User: An arginine on one loop of the target faces three aspartates of an antibody's heavy chain. The target is a Nif11 domain-containing protein from Bordetella, possibly just one domain of it.

Target: MSRENVRKLLSMTAGDSELRERVERLCDGNAISSAARVVRLAEDLGITFRIEPFLVEMQARTQAARDKAAADGRPDDGPARWRFN

Starting antibody Fv: VH: EVQLQESGPSLVKPSQTLSLTCSVTGDSITDDSWSWIRKFPGNKLEYMGYIYSAGNAYYHPSLKSRISITRDTSKNQHYLQLSSVTTEDTATYYCANLDDFYWGEGTLVTVSA VL: DIVLTQSPATLSVTPGDSVSLSCRASQSIGDELHWYQQKSHESPRLLIKYASTLDSGIPSRFSGSGSGTDFTLSINSVETEDFGMYFCQQFRSNPFTFGGGTKLEIK

Predicted starting complex, target first:
């Protein structure tokens, strides 16, 4: 499965605040357990992806947000957490 | 049908490095996360660790100084290395899929002088 | 580490009996508990994932229940192929851990 399906789920969260809150509640800091819970949620929505593609996409988004903050001269805003928007 | 097969030496001497290979057939390992688990005499199971995206791995704290889990996607294989073994490392070693929870056949490794 | 305590250690039954196996977690793990069966000279086989979801191809006489800290695997009308070891495993937090197992044996 590809990161494209991960991006499809994440795109849906941008337009659906209830879905976004559901996904955010599943992400509690343990990366593997959180990814597995999101994979289960996505299956219920008809979107198929595996743990690794999800983790790769979220790590890339989190790093991009941190790189932008550093370029703008802002401090890191706390412990590492995934950025959904 | 996906199949996992562990391979490597069945006998290792104390202080040596235990090296095992998990060969996966019937599917590619590129999207999945992979684990090593061992079963001691007496039926005690230990989740040794796992490998996932971009070379990220998690290792059981008691093994962290001695363990390495790696993969080669071109060979569809992942590997366990456990250094400085003692007789307490005698166990049946399994590789397993972390996404779908299926296990290989297991390989008994005995650590003995 | 999250400790999983399985009881009883050994359960002796006659085929046709119905049984329940217990797994207790030292702290809440939600529904993130799996049940495995391991027969002699075989690798572990997933039976139940996420406390209550029967894996594909597993007979309907197996079922799982519970959440939080107390979990049960039930076997309705034990068959001769069911004898062996049963393990629970948590996937809530690292390190992932297993229970000590329950041996289901013929009476």
């Amino acid at each position: 499965m590809s990161r494209e399906n991960v991006r499809k789920l994440l795109s849906m969260t941008a337009g659906d605040s209830e879905l976004r809150e559901r996904v955010e509640r599943l992400c509690d800091g343990n990366a593997i357990s959180s990814a597995a819970r999101v994979v289960r949620l996505a299956e219920d929505l008809g979107i198929t992806f595996r743990i690794e593609p999800f983790l790769v996409e979220m790590q890339a988004r989190t790093q991009a947000a941190r790189d932008k903050a550093a370029a703008d001269g802002r401090p890191d805003d706390g412990p590492a957490r995934w950025r959904f928007n | 049908e996906v199949q996992l097969q562990e391979s490597g030496p069945s006998l290792v001497k104390p202080s040596q490095t235990l090296s095992l290979t998990c060969s996966v057939t019937g599917d590619s390992i590129t999207d999945d996360s992979w684990s090593w688990i061992r079963k001691f005499p007496g039926n005690k199971l230990e989740y040794m660790g796992y490998i996932y995206s971009a070379g990220n791995a998690y290792y059981h704290p008691s093994l962290k100084s001695r363990i390495s889990i790696t993969r080669d996607t071109s060979k569809n294989q992942h590997y366990l290395q456990l250094s400085s073994v003692t007789t307490e490392d005698t166990a049946t070693y399994y590789c397993a899929n972390l996404d779908d929870f299926y296990w290989g056949e297991g390989t008994l490794v005995t650590v003995s002088a | 580490d999250i400790v999983l305590t399985q009881s009883p250690a050994t359960l002796s039954v006659t085929p046709g009996d119905s049984v329940s196996l217990s797994c207790r977690a030292s702290q809440s793990i939600g529904d993130e508990l799996h049940w495995y069966q391991q027969k002699s000279h075989e690798s572990p086989r997933l039976l139940i994932k996420y406390a209550s979801t029967l894996d594909s191809g597993i007979p309907s006489r197996f079922s799982g229940s519970g959440s939080g800290t107390d979990f049960t695997l039930s076997i309705n009308s034990v068959e001769t192929e069911d004898f062996g070891m049963y393990f629970c495993q948590q996937f809530r937090s690292n390190p992932f851990t297993f229970g000590g197992g329950t041996k289901l044996e013929i009476k």

How should I read the results?

Expert: All structures and outcomes come from computation, with nothing measured in a laboratory. HC and LC mark the antibody's heavy and light chains, each numbered sequentially. Unmarked residues, like that arginine, R50, are the target's. Each round is compared with the working design, the best so far.

User: The first round changes HC N to S at position 56, and LC E to Q at 32, Y to E at 50 and N to H at 94. What happens?

Expert: LC E32 forms a salt bridge with R37, LC Y50 rests against R40, and the asparagines graze Q59 and N30. Computed binding goes down sharply, with no reliable pose. Losing both a charge pair and aromatic packing may be responsible.

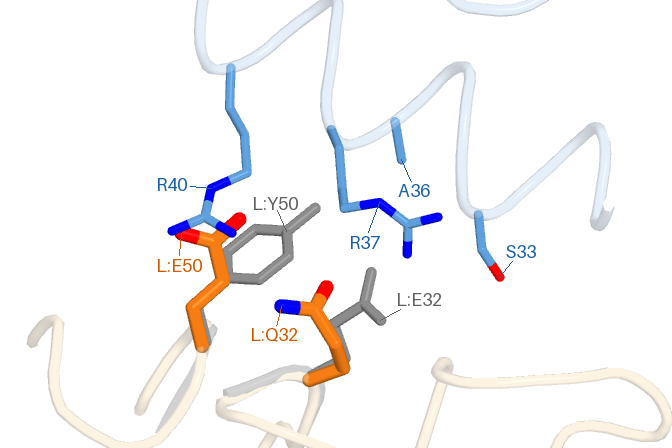
LC E to Q at 32 and Y to E at 50, overlaid on the earlier pose near R37 and R40, with old side chains gray, new ones orange and target residues blue. In every panel, a dashed line is a polar contact in that particular model; some don't hold up in repeat predictions, and the text doesn't count them.

User: What about HC T to I at position 30, Y to K at 52 and S to E at 53, with LC F to H at 96?

Expert: HC T30 brushes E52, HC Y52 covers I32 and L55, HC S53 meets E52 and V56, and LC F96 touches I32. The variant comes out far behind in the prediction and cannot be placed confidently. Charges probably suit this largely hydrophobic patch poorly, especially a glutamate beside E52.

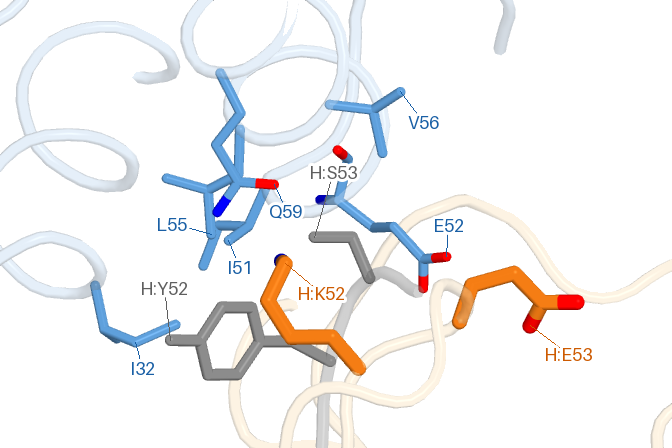
HC Y to K at 52 and S to E at 53, overlaid on the earlier pose near I32, E52 and L55.

User: And HC D to R at position 99 alone?

Expert: This CDR-H3 aspartate packs against R50 and I51, pairs with R50's charge and hydrogen-bonds to the I51 backbone. The change is expected to reduce affinity greatly. No dependable pose emerges, plausibly because a longer, positive side chain now confronts R50.

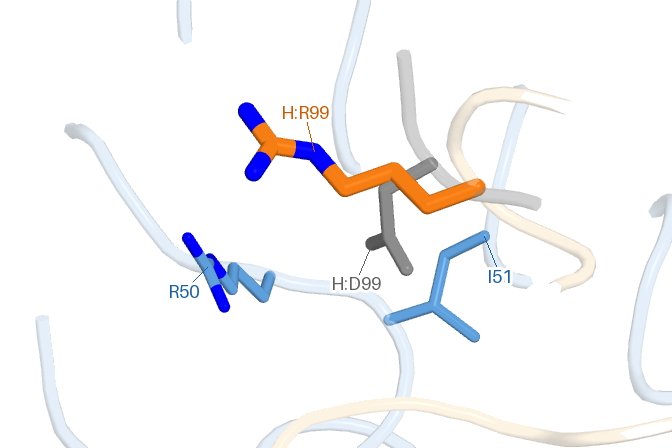
HC D to R at 99, with R50 and I51.

User: Next come HC S to G at position 53 and LC R to Q at 92.

Expert: HC S53 lies against E52 and V56. LC R92 pairs with D28 and bonds through its backbone to S33, but sits near the positive R37. Computed binding goes up, and both changes are kept. HC G53 only skims the helix, and the LC Q92 backbone bonds to N30. HC D31 replaces HC D32 in pairing with R50, while HC R71 loses its bridge to E52. Relief of repulsion or crowding may help, though neither change is isolated.

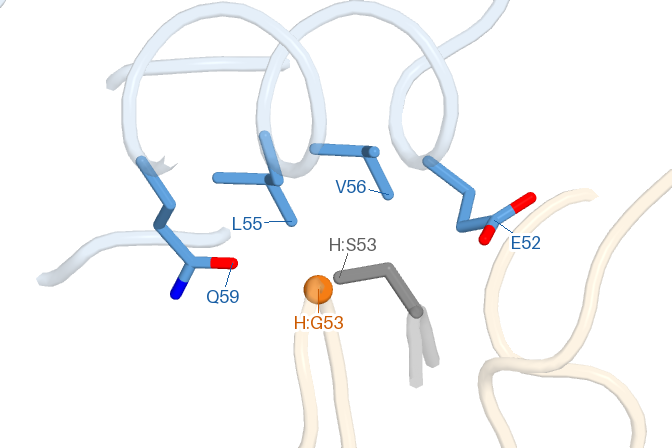
HC S to G at 53, with E52, L55, V56 and Q59.

User: How does HC L to I at position 98 fare?

Expert: The leucine packs against I32. Isoleucine is superior by the score and joins the working design. It still touches I32, while HC D32 takes R50 back from HC D31, and HC S33 and the HC G53 backbone bond to E52. The different branching may seat the neighboring loops better.

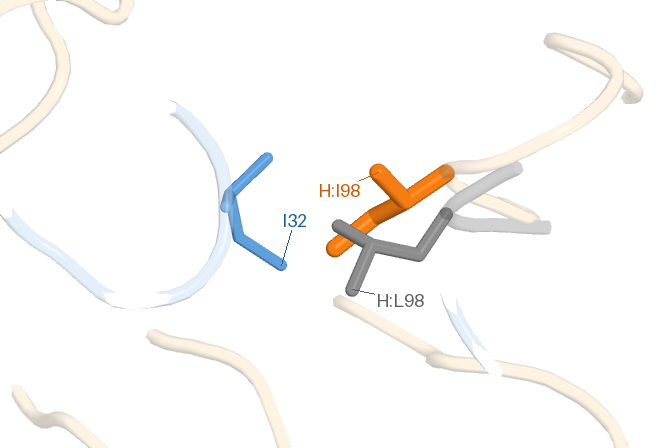
HC L to I at 98, with I32.

User: Now take HC T to N at position 30 and D to Y at 99, with LC E to Q at 32 and Y to D at 50.

Expert: HC T30 grazes E52, and HC D99 bonds to the I51 and E52 backbone. LC E32 engages S33 and R37, and LC Y50 covers A36 and R40. This set is far inferior by the score, without a credible pose. Removing two acids beside target arginines is a likely cause.

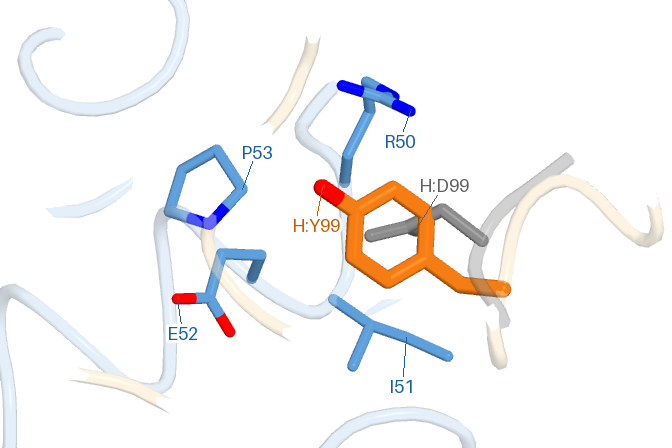
HC D to Y at 99, overlaid on the earlier pose near R50, I51 and E52.

User: What of LC S to Q at position 93 and F to N at 96?

Expert: LC S93 hardly reaches N30, while LC F96 packs against N30 and I32. Computed binding goes down steeply. LC Q93 remains marginal, LC N96 makes no lasting contact, and the bridge from HC D32 to R50 disappears. The missing ring is the likelier culprit.

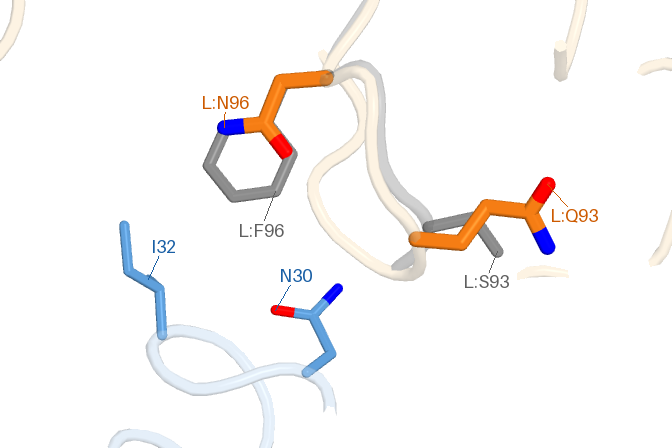
LC S to Q at 93 and F to N at 96, with N30 and I32.

User: And HC D to N at position 32 with A to R at 54?

Expert: HC D32 pairs with R50, and the HC A54 backbone bonds to Q59. The prediction is about level, so the working design stays. HC N32 hydrogen-bonds to R50. HC R54 keeps the backbone bond and reaches V56, but approaches the like-charged R3. Gains and losses may cancel.

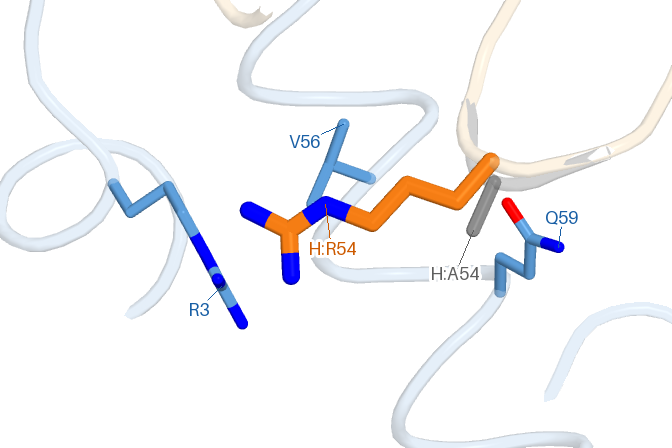
HC A to R at 54, with R3, V56 and Q59.

User: Suppose HC takes Y to S at position 50 and N to D at 97, and LC takes F to G at 91 and Q to V at 92.

Expert: HC Y50 contacts I32, and HC N97 brushes R50. LC F91 lies over S33 and A36, and both LC residues make backbone bonds to N30. The set is expected to reduce affinity severely, and its pose is uncertain. Removing two rings probably hollows out the interface.

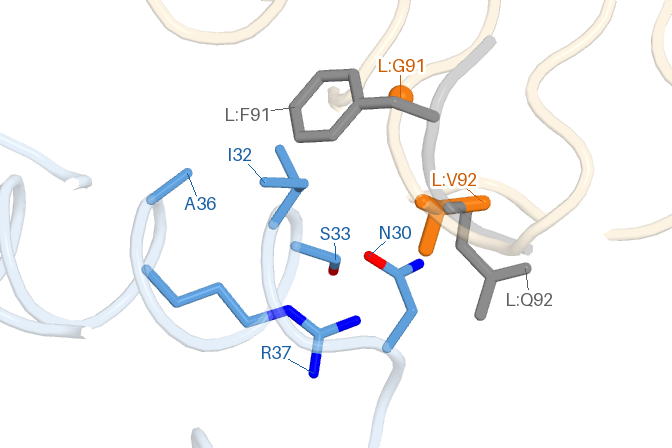
LC F to G at 91 and Q to V at 92, overlaid on the earlier pose near N30, S33 and A36.

User: What about HC D to N at position 31 and N to S at 97, with LC D to W at 31 and S to G at 93?

Expert: LC D31 forms a salt bridge with R40, and the other three touch the target only lightly. This variant comes out ahead in the prediction, and all four changes carry forward. LC W31 spreads over A36, R37 and R40, although LC Y50 loses R40. The HC N31 backbone bonds to R50, and HC D99 regains its bridge there. HC S97 and LC G93 touch little or nothing. Tryptophan can lie along arginine side chains, which may outweigh the lost charge pair, but the credit is shared.

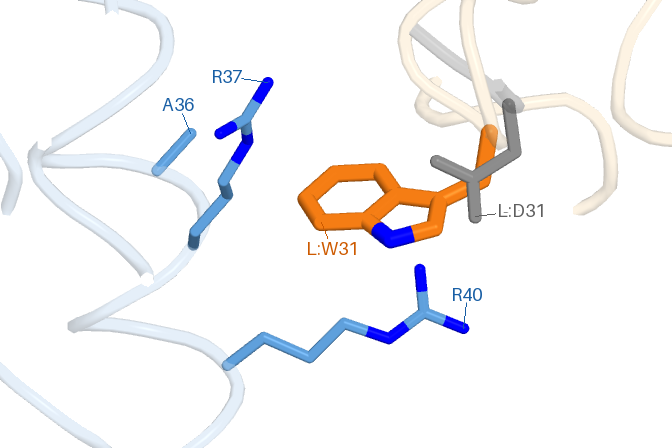
LC D to W at 31, with A36, R37 and R40.

User: Next are HC D to N at position 32 and D to Y at 100, with LC N to P at 94 and F to E at 96.

Expert: Both aspartates pair with R50. Both LC residues touch N30, and LC F96 also meets I32. The variant falls far behind in the prediction, with no settled pose. Since HC N32 is tolerated earlier, suspicion falls on losing a second acid or putting a charge against I32.

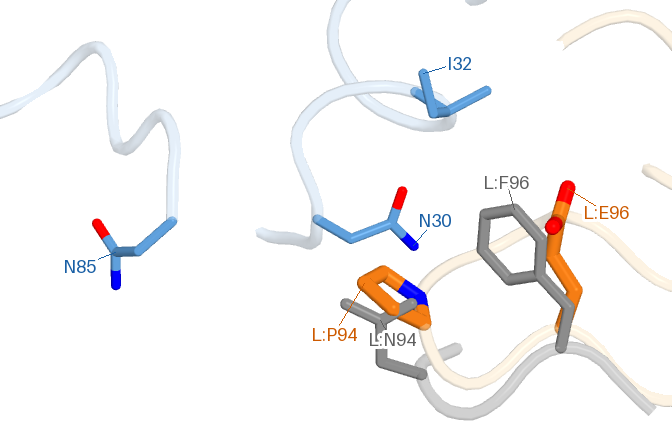
LC N to P at 94 and F to E at 96, overlaid on the earlier pose near N30, I32 and N85.

User: And HC N to S at position 56 with S to N at 97?

Expert: HC N56 grazes Q59, and HC S97 has no stable contact. Computed binding goes down a long way. HC S56 gains a hydrogen bond to Q59 and HC N97 holds nothing, but R50 loses its bond from HC N31 and its bridge from HC D99. The effect seems indirect, and the contacts leave its size unexplained.

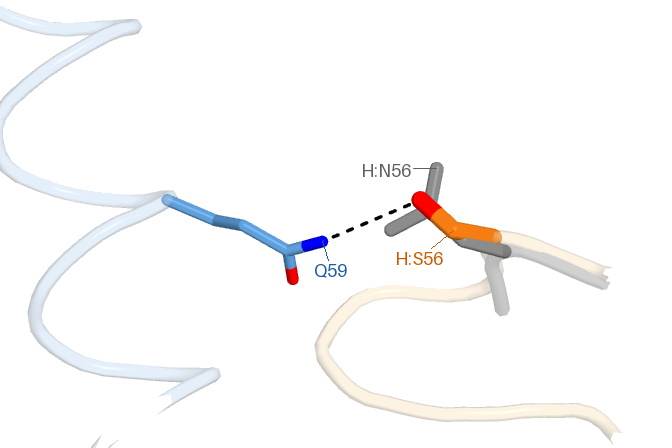
HC N to S at 56, with Q59.

User: How about HC A to R at position 54, with LC F to Q at 91, N to S at 94 and F to L at 96?

Expert: HC A54 bonds to Q59. The three LC residues surround N30, with both rings on I32. The result is markedly inferior by the score and lacks a trustworthy pose. HC R54 is tolerated earlier, so the lost rings are the stronger suspects.

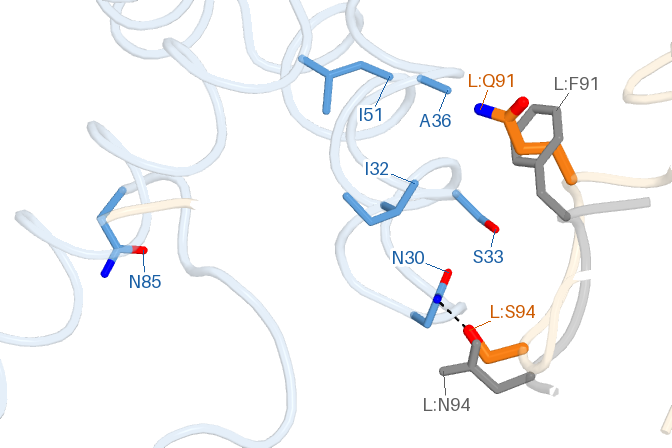
LC F to Q at 91 and N to S at 94, with N30, I32, S33 and A36.

User: What does HC N to D at position 31 do alone?

Expert: The asparagine bonds to R50 through its backbone. Computed binding is essentially unchanged, and the working design stands. Aspartate keeps that bond, while HC T30 gains one to R50 and HC D99 one to the E52 backbone. A backbone contact presumably accommodates either side chain.

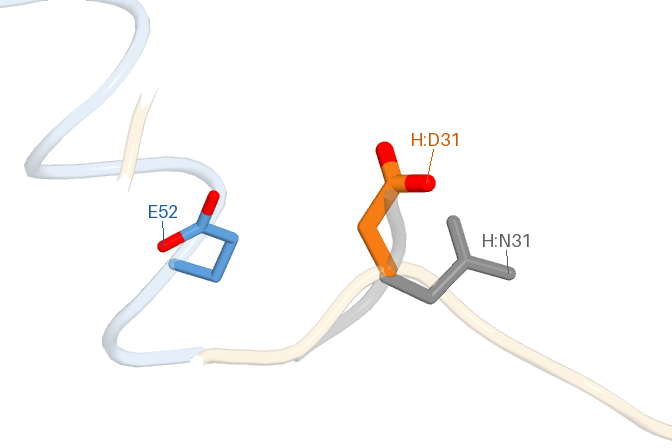
HC N to D at 31, with E52.

User: And HC S to M at position 33 and I to H at 98, with LC G to N at 93 and F to S at 96?

Expert: HC S33 hydrogen-bonds to E52, HC I98 and LC F96 flank I32, and LC G93 skims N30. These changes are expected to reduce affinity drastically, and no convincing pose remains. They probably strip hydrophobic cover from I32 while depriving E52 of a partner.

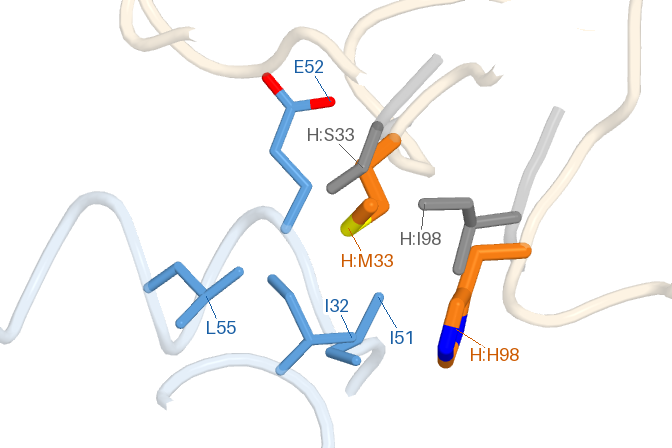
HC S to M at 33 and I to H at 98, with I32, I51, E52 and L55.

User: Which design is best overall?

Expert: The one from the tenth round, far ahead of the start in the prediction and with a confidently modelled interface. It carries HC N31, G53, S97 and I98, and LC W31, Q92 and G93.

Its sequence: VH: EVQLQESGPSLVKPSQTLSLTCSVTGDSITNDSWSWIRKFPGNKLEYMGYIYGAGNAYYHPSLKSRISITRDTSKNQHYLQLSSVTTEDTATYYCASIDDFYWGEGTLVTVSA VL: DIVLTQSPATLSVTPGDSVSLSCRASQSIGWELHWYQQKSHESPRLLIKYASTLDSGIPSRFSGSGSGTDFTLSINSVETEDFGMYFCQQFQGNPFTFGGGTKLEIK

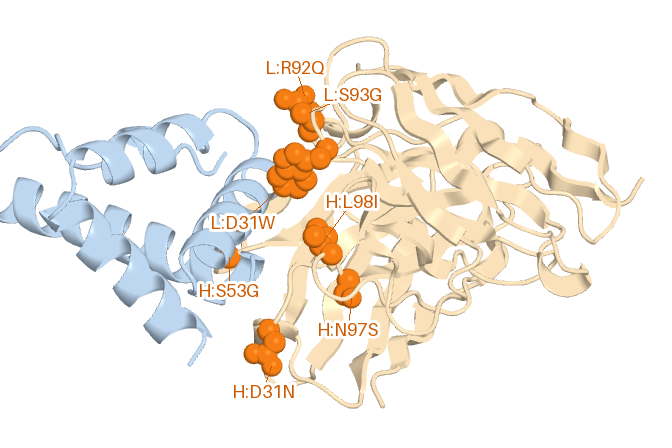
The final complex, with the target pale blue, the binder pale orange and side chains differing from the start as orange spheres.

User: So what does this target want?

Expert: The predictions favor hydrophobic cover around I32, from HC I98 and the rings of HC Y50, LC F91 and LC F96, with HC Y52 on A31 and L55. For R50 they favor aspartates at HC 99 and 100, while HC 32 can be aspartate or asparagine. The helix bearing R37 and R40 suits glutamate at LC 32 and tryptophan at LC 31. Small residues at HC 33 and 53 hydrogen-bond to E52, and neutral LC Q92 bonds to N30.

They disfavor arginine at HC 99, polar replacements around I32 and loss of the LC F96 ring. Only the first is tested alone, so the others remain inferences from combined changes.